The target is diaminopimelate epimerase from Cyanophyceae, possibly just one domain of it.

Target sequence: MSARLTPRLSFHKYQGLGNDFILVDNRWQSQPCLSPEEAVALCDRRFGVGADGVIFLLPGQEGADFSMRLFNSDGSEAEMCGNGIRCLARFLQDLGIPGRDGAYQIHTLAGRIVPQ

Starting nanobody, numbered sequentially along the chain: QVQLQESGGGSVQPGGSLTLSCAASGYTSDNIVFGWFRQAPGKENEGVAAIYTRTGETTYADSVKGRFTISRDNAKDTVYLRMNSLKPEDTAIYYCASWEDISDGEESEMYWGQGTQVTVSS

Co-folded model of the target and the binder:
Amino acid sequence: MSARLTPRLSFHKYQGLGNDFILVDNRWQSQPCLSPEEAVALCDRRFGVGADGVIFLLPGQEGADFSMRLFNSDGSEAEMCGNGIRCLARFLQDLGIPGRDGAYQIHTLAGRIVPQ
Amino acid sequence: QVQLQESGGGSVQPGGSLTLSCAASGYTSDNIVFGWFRQAPGKENEGVAAIYTRTGETTYADSVKGRFTISRDNAKDTVYLRMNSLKPEDTAIYYCASWEDISDGEESEMYWGQGTQVTVSS
Repeated sequence: MSARLTPRLSFHKYQGLGNDFILVDNRWQSQPCLSPEEAVALCDRRFGVGADGVIFLLPGQEGADFSMRLFNSDGSEAEMCGNGIRCLARFLQDLGIPGRDGAYQIHTLAGRIVPQ
Repeated sequence: QVQLQESGGGSVQPGGSLTLSCAASGYTSDNIVFGWFRQAPGKENEGVAAIYTRTGETTYADSVKGRFTISRDNAKDTVYLRMNSLKPEDTAIYYCASWEDISDGEESEMYWGQGTQVTVSS
């Protein structure tokens, strides 16, 4: 971990269909709050929380309600992941955020996705 | 609020020993994982050792296995990393971190300390 002024990170852990992800409410800024290297450390199953990746819930862009970025456990960035999107929708529900007409409009690097 | 403070860093010759301490305060759960991480100049952050407080289970990176020991005071206020047979490659800033071991869908918070420098040089 680099010398950060913020000594904590709030997160949730979700799993679905053989994958698990760390979910971070990152709506206070448009860029992920962790570097790919920090995500690798957090995902490490021996010394960290353990996950296949970290998903950042970000402010919406291009008319979407929210944006998603995903760093895989190896430090690479995925443009989209079906299991990841499902976990994000569950996270939004657990945060008490209602969908617009029962759905969420999510900007991703692969385009707009509409999970329910 | 949880606070973590590392201490015990310093300079030693190769083959030497140091023990790092992590003073932990403010936690309210007994299901905490403590981990030691390190970052050498110009290198990625890497996990070194972890201890699960409920079970006592420990894990170690392959590069330190047999040389480093993580342990915890029974009073639950200090975590240690005993480092033996130190090598120049162990030179890094060492960070203590903690988080709650949680079930699916639950919230946790991970905390980090400010770090303590360990230098191993001839």

Every structure and binding change here is a computer prediction, not a measurement.

The binder's Glu107, in CDR3, rests against the target's His12. Would E107V make a stronger or weaker binder?

Prediction: Much weaker. The model finds no reliable way to dock the mutant. A short, branched, hydrophobic valine may be a poor substitute for a long polar side chain here.

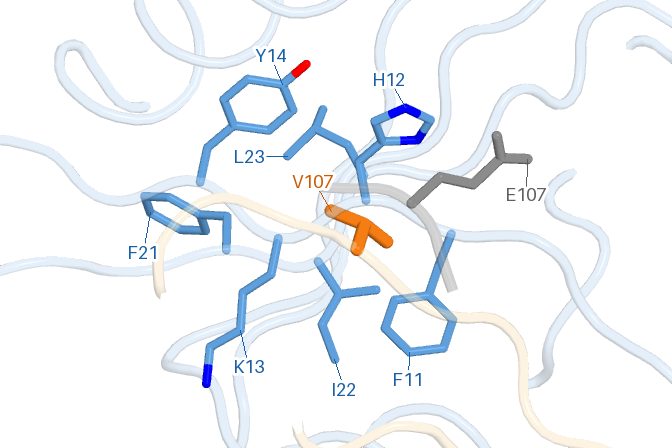
E107V laid onto the earlier pose near the target's His12, with the old side chain gray, the new one orange and target residues blue. Dashes in these pictures mark polar contacts in a single prediction; the text goes by what most predictions agree on, which may be fewer bonds.

Next door, Ser108 touches the target's Phe11 and shares a backbone hydrogen bond with it. Is S108A worth keeping?

Prediction: Not especially; binding barely changes. Alanine preserves both contacts, so the serine hydroxyl appears dispensable.

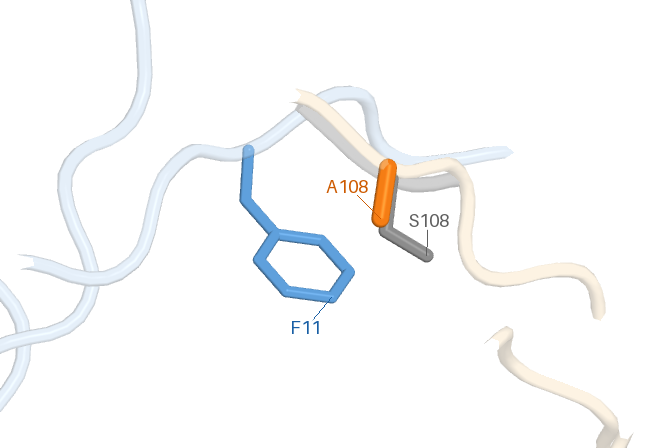
S108A beside the target's Phe11.

CDR2's Ala50 grazes the target's Arg46 and Phe47. In CDR3, Trp99 lies against the target's Phe11, Phe47, Gly48 and Val49, while Glu109 forms a salt bridge with Arg8 and a hydrogen bond with Ser10. Should A50E/W99T/E109F bind worse than the current lead, still the starting design?

Prediction: Yes, far worse, with no convincing complex. Shrinking the tryptophan, removing the salt bridge and adding a charge near Phe47 could each contribute.

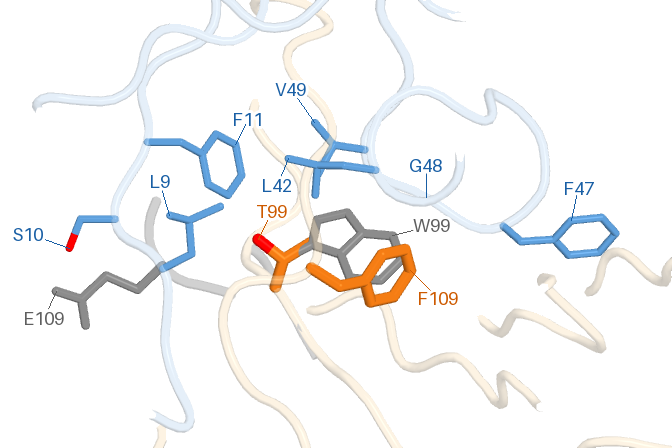
W99T and E109F laid onto the earlier pose near the target's Ser10, Phe11 and Phe47.

Thr59, in CDR2, leans on the target's Phe47. Does T59S gain or lose affinity?

Prediction: Neither. Serine still reaches Phe47 and also touches Arg46, suggesting that threonine's methyl group adds little.

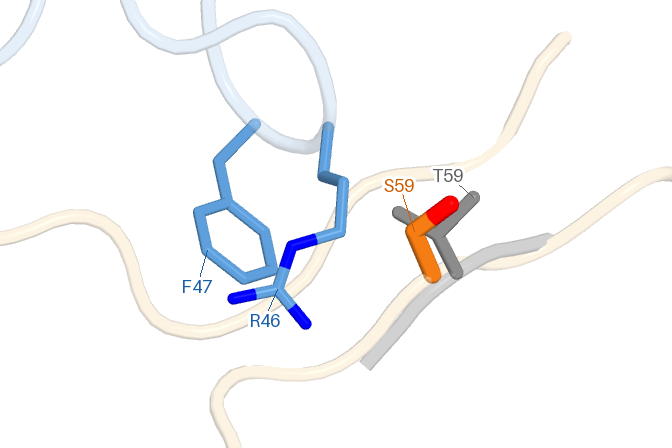
T59S with the target's Arg46 and Phe47.

Ser108 pairs with the target's Phe11, and Glu109 with its Arg8 and Ser10. Would S108L/E109Y bind more strongly or more weakly?

Prediction: Far more weakly, and the docking is uncertain. Leucine may crowd the backbone pairing, and tyrosine cannot replace the salt bridge.

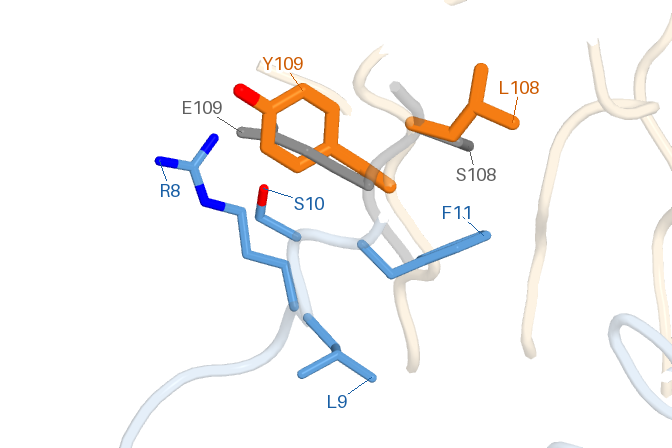
S108L/E109Y along the target's Arg8 to Phe11.

In CDR3, Ser103 brushes the target's Lys13, Glu107 meets His12 and Ser108 meets Phe11. Would S103N/E107D/S108W be worth adopting?

Prediction: No, binding declines sharply and no dependable pose emerges. Tryptophan may be too bulky where serine and alanine both fit, though the shorter acid at 107 or the asparagine could share the blame.

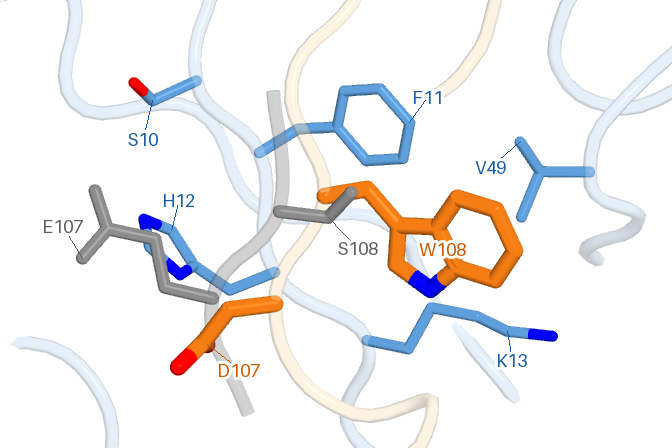
E107D and S108W near the target's Phe11 and His12.

CDR3's Gly105 and Met110 make backbone hydrogen bonds to the target's Lys13 and Leu9, respectively, and Met110 also touches Leu42. Between them, Glu109 holds the target's Arg8 and Ser10. Should we expect G105P/E109Q/M110Y to fall behind the current lead?

Prediction: Yes, far behind, without a credible docking. Proline restricts the backbone and lacks an amide hydrogen, glutamine drops the charge, and tyrosine adds bulk. Any of these might disrupt the pairing.

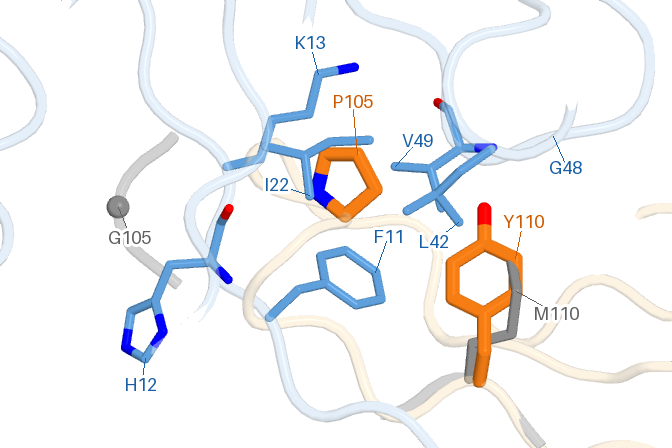
G105P and M110Y laid onto the earlier pose near the target's Lys13 and Leu42.

Trp99 covers the target's Phe11, Phe47, Gly48 and Val49. Does W99H alone gain or lose affinity?

Prediction: It gains affinity and becomes the current lead. Histidine gives up Phe11 and Phe47 but stays against Gly48 and Val49, adding a hydrogen bond to the Gly48 backbone. A smaller, more polar ring seems to suit this loop's exposed backbone.

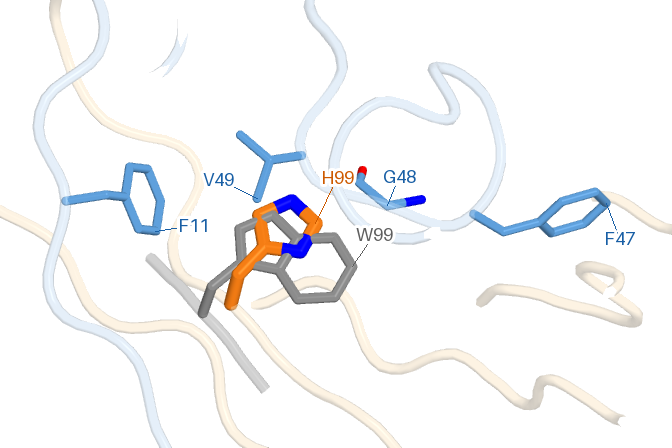
W99H with the target's Phe11 and Phe47 to Val49.

Starting from that His99, with its hold on the target's Gly48 and Val49, would H99L strengthen or weaken binding?

Prediction: It weakens binding greatly. Leucine touches Phe11 and Val49, and the binder's Ile102 now reaches the target's Lys13 and Val49, but the Gly48 contacts disappear. Tryptophan and histidine both have flat rings with a polar nitrogen, so hydrophobicity alone is probably not enough.

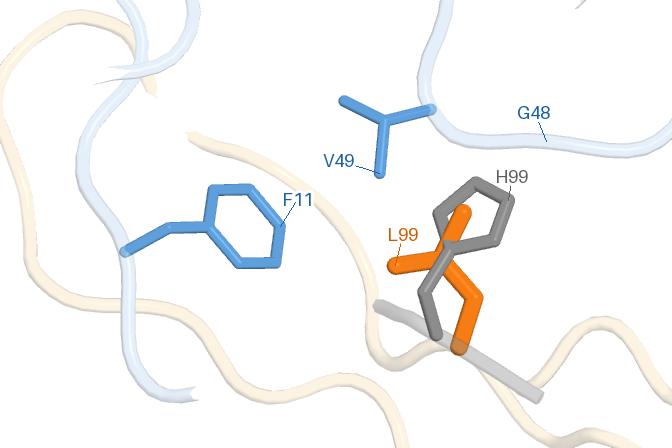
H99L near the target's Phe11, Gly48 and Val49.

In the current lead, Thr59 sits against the target's Arg46 and Phe47, and CDR3's Tyr111 against Arg8. Is T59R/Y111W worth keeping?

Prediction: No, binding declines. Tryptophan keeps Arg8 and adds Pro7, but the new arginine only skims the target's Arg45, Arg46 and Phe47. A positive charge beside two arginines is a plausible culprit, though neither swap is tested alone.

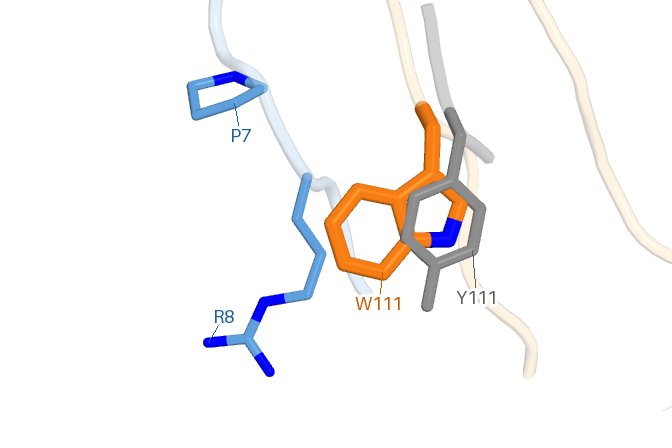
Y111W beside the target's Pro7 and Arg8.

CDR3's Ile102 has no consistent contact with the target, while Glu107 rests on its His12. Should I102V/E107R bind worse than the current lead?

Prediction: No, it should bind better, and both swaps carry forward. Val102 makes no lasting contact, and Arg107 still rests on His12, so the contacts leave the gain unexplained. Given the earlier valine result at 107, length and polarity may matter more there than negative charge.

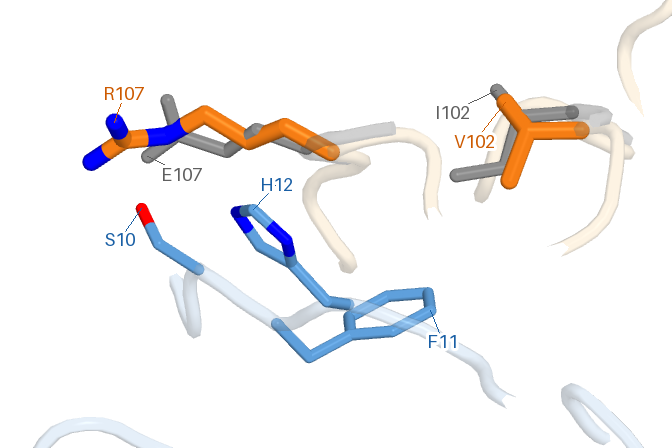
I102V/E107R with the target's Ser10, Phe11 and His12.

CDR2's Tyr52 lightly touches the target's Arg45 and Arg46. Gly105 now bonds through its backbone to the target's His12 and Lys13, and Ser108 to Phe11. Does Y52F/G105D/S108T gain or lose affinity?

Prediction: It loses a great deal, leaving no trustworthy pose. Glycine may permit a backbone shape that aspartate resists, although the branched threonine or the missing tyrosine hydroxyl could also matter.

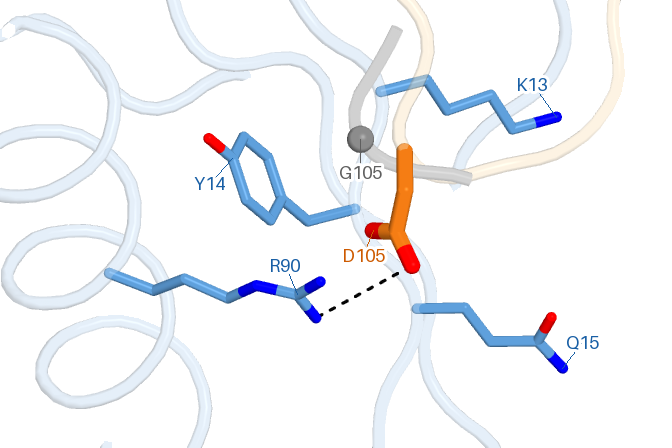
G105D near the target's Lys13, Tyr14, Gln15 and Arg90.

Glu109 and Tyr111 both contact the target's Arg8, and Glu109 also bonds to Ser10. Would E109T/Y111R be stronger or weaker?

Prediction: Much weaker. Thr109 still touches Arg8 but loses the salt bridge and the Ser10 hydrogen bond, while Arg111 puts a positive charge close to Arg8. Attraction has likely turned into repulsion.

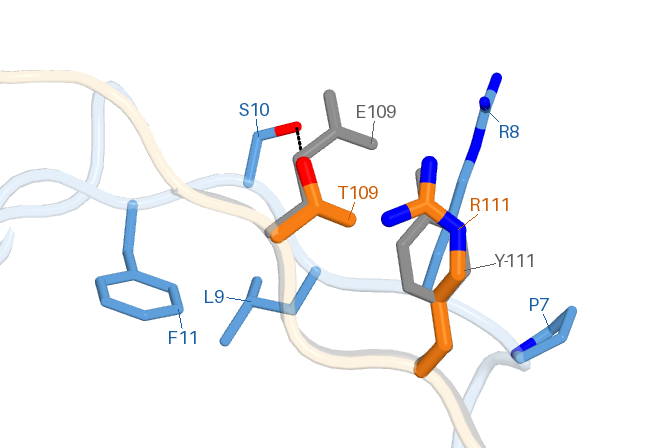
E109T/Y111R along the target's Pro7 to Phe11.

CDR3's Glu106 makes only glancing contact with the target's Phe11, His12 and Lys13, while Glu109 engages Arg8 and Ser10. Would E106Q/E109R be worth adopting?

Prediction: No, binding falls steeply and the mutant cannot be placed with confidence. Two acids are lost, and arginine at 109 would probably repel the target's Arg8.

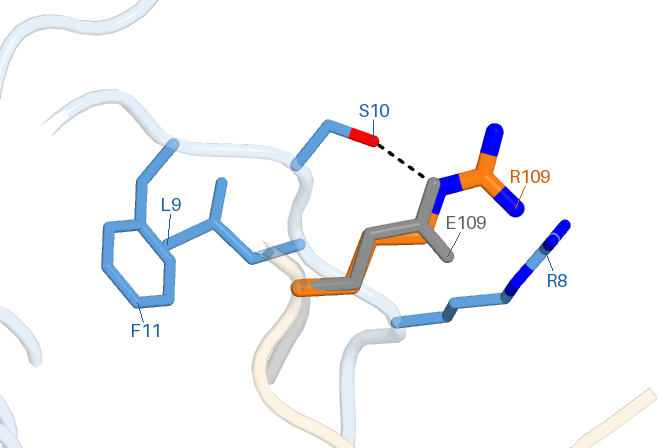
E109R beside the target's Arg8 to Phe11.

Tyr52 lies at the edge of the target's Arg45 and Arg46, Gly105 bonds to His12 and Lys13, and Glu109 to Arg8 and Ser10. Should Y52P/G105S/E109P bind worse than the current lead?

Prediction: Yes, far worse, with no reliable complex. Proline at 109 removes the acid and could kink the stretch that pairs with the target. The other proline and the lost glycine may add strain.

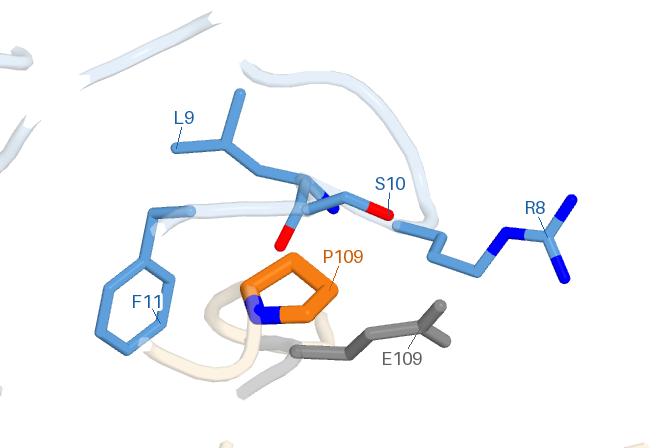
E109P laid onto the earlier pose along the target's Arg8 to Phe11.

Val33 and Phe34, in CDR1, make no regular contact with the target. Met110 bonds to the target's Leu9 backbone and touches Leu42. Does V33R/F34Y/M110L gain or lose affinity?

Prediction: It gains affinity and takes over as the current lead. Leu110 keeps both contacts, and the CDR1 pair still has no steady ones. Elsewhere, His99 trades its packing on the target's Gly48 for Phe11, Asp104 settles against Gln15, and Glu106 makes a backbone bond to Lys13. CDR3 may be seated better, but no single swap can take the credit.

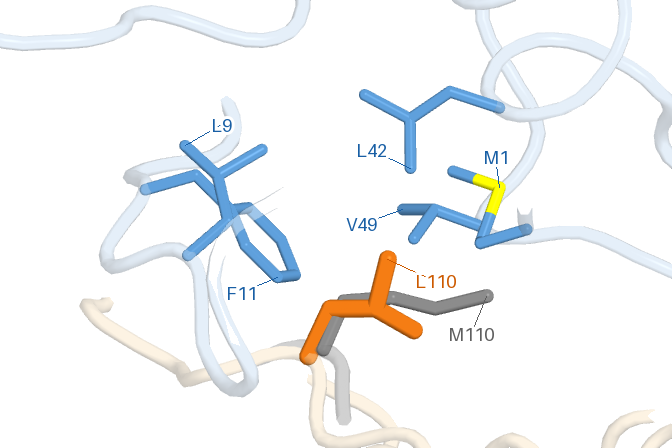
M110L near the target's Leu9, Phe11 and Leu42.

Thr59 contacts the target's Arg46 and Phe47, Ser103 grazes Lys13, and Tyr111 lies against Arg8. Would T59L/S103E/Y111E make a stronger or weaker binder?

Prediction: Weaker. Glu111 forms a salt bridge with Arg8, which the binder's Gln1 now touches too, while Glu103 still only grazes Lys13. However, Leu59 loses Phe47 and the binder's Asp104 slips off Gln15. Those losses may outweigh the new charge pair.

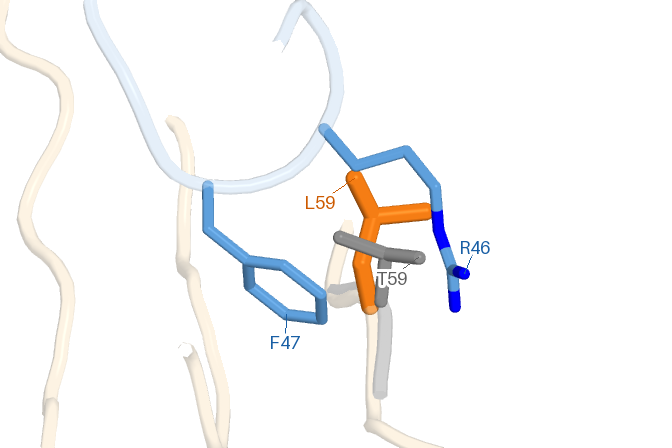
T59L with the target's Arg46 and Phe47.

Ala50 now rests on the target's Phe47. Is A50G worth keeping?

Prediction: Not especially; binding stays about level, so alanine remains. Glycine only brushes Arg46 and Phe47, and the binder's Glu109 loses its salt bridge to Arg8. The contacts do not explain why this costs so little, but they caution against treating that bridge as essential.

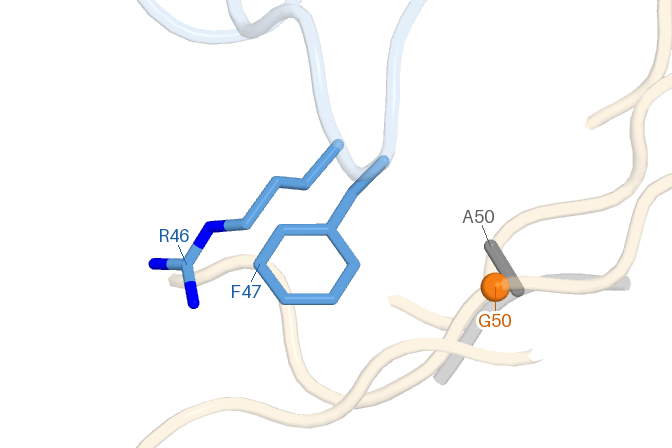
A50G beside the target's Arg46 and Phe47.

The best design overall carries V33R/F34Y/W99H/I102V/E107R/M110L. It is predicted to bind far better than the starting nanobody, with a confidently modelled interface.

Final sequence: QVQLQESGGGSVQPGGSLTLSCAASGYTSDNIRYGWFRQAPGKENEGVAAIYTRTGETTYADSVKGRFTISRDNAKDTVYLRMNSLKPEDTAIYYCASHEDVSDGERSELYWGQGTQVTVSS

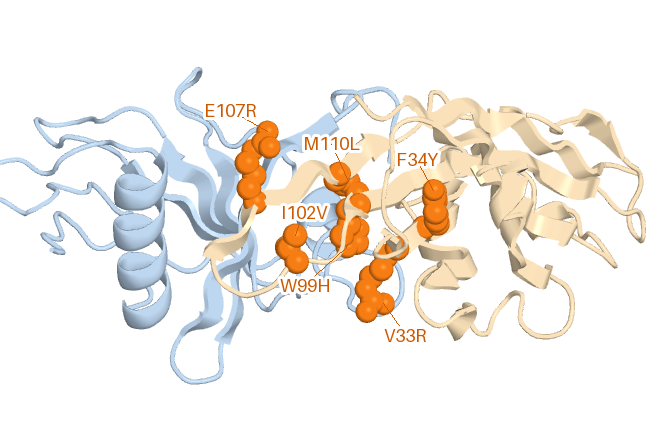
The final complex, with the target pale blue, the binder pale orange and side chains that differ from the start as orange spheres.

So what does this target want? The predictions favor a CDR3 that runs along its exposed strand, with the binder's Gly105 and Glu106 making backbone bonds to Lys13, Ser108 to Phe11, and Leu110 to Leu9. Framework Trp112 extends the pairing to the target's Pro7. A second patch gathers the binder's Phe37, Ala50, Thr59 and Ala61 around the target's Phe47.

For side chains, they favor histidine at 99 against the target's Phe11 and Val49, a long polar residue such as arginine at 107 over His12, and leucine or methionine at 110 against Leu42. Small residues suit 50, 59 and 108, and Tyr111 is a safe partner for the target's Arg8. Gly105 and Glu109 are best kept: every mutant replacing either is predicted to bind far worse, although each carries other swaps too.

The clearest things to avoid are valine at 107 and leucine at 99. Combined swaps also argue against prolines in the paired stretch, bulk at 108, and positive charges facing the target's Arg8, Arg45 or Arg46.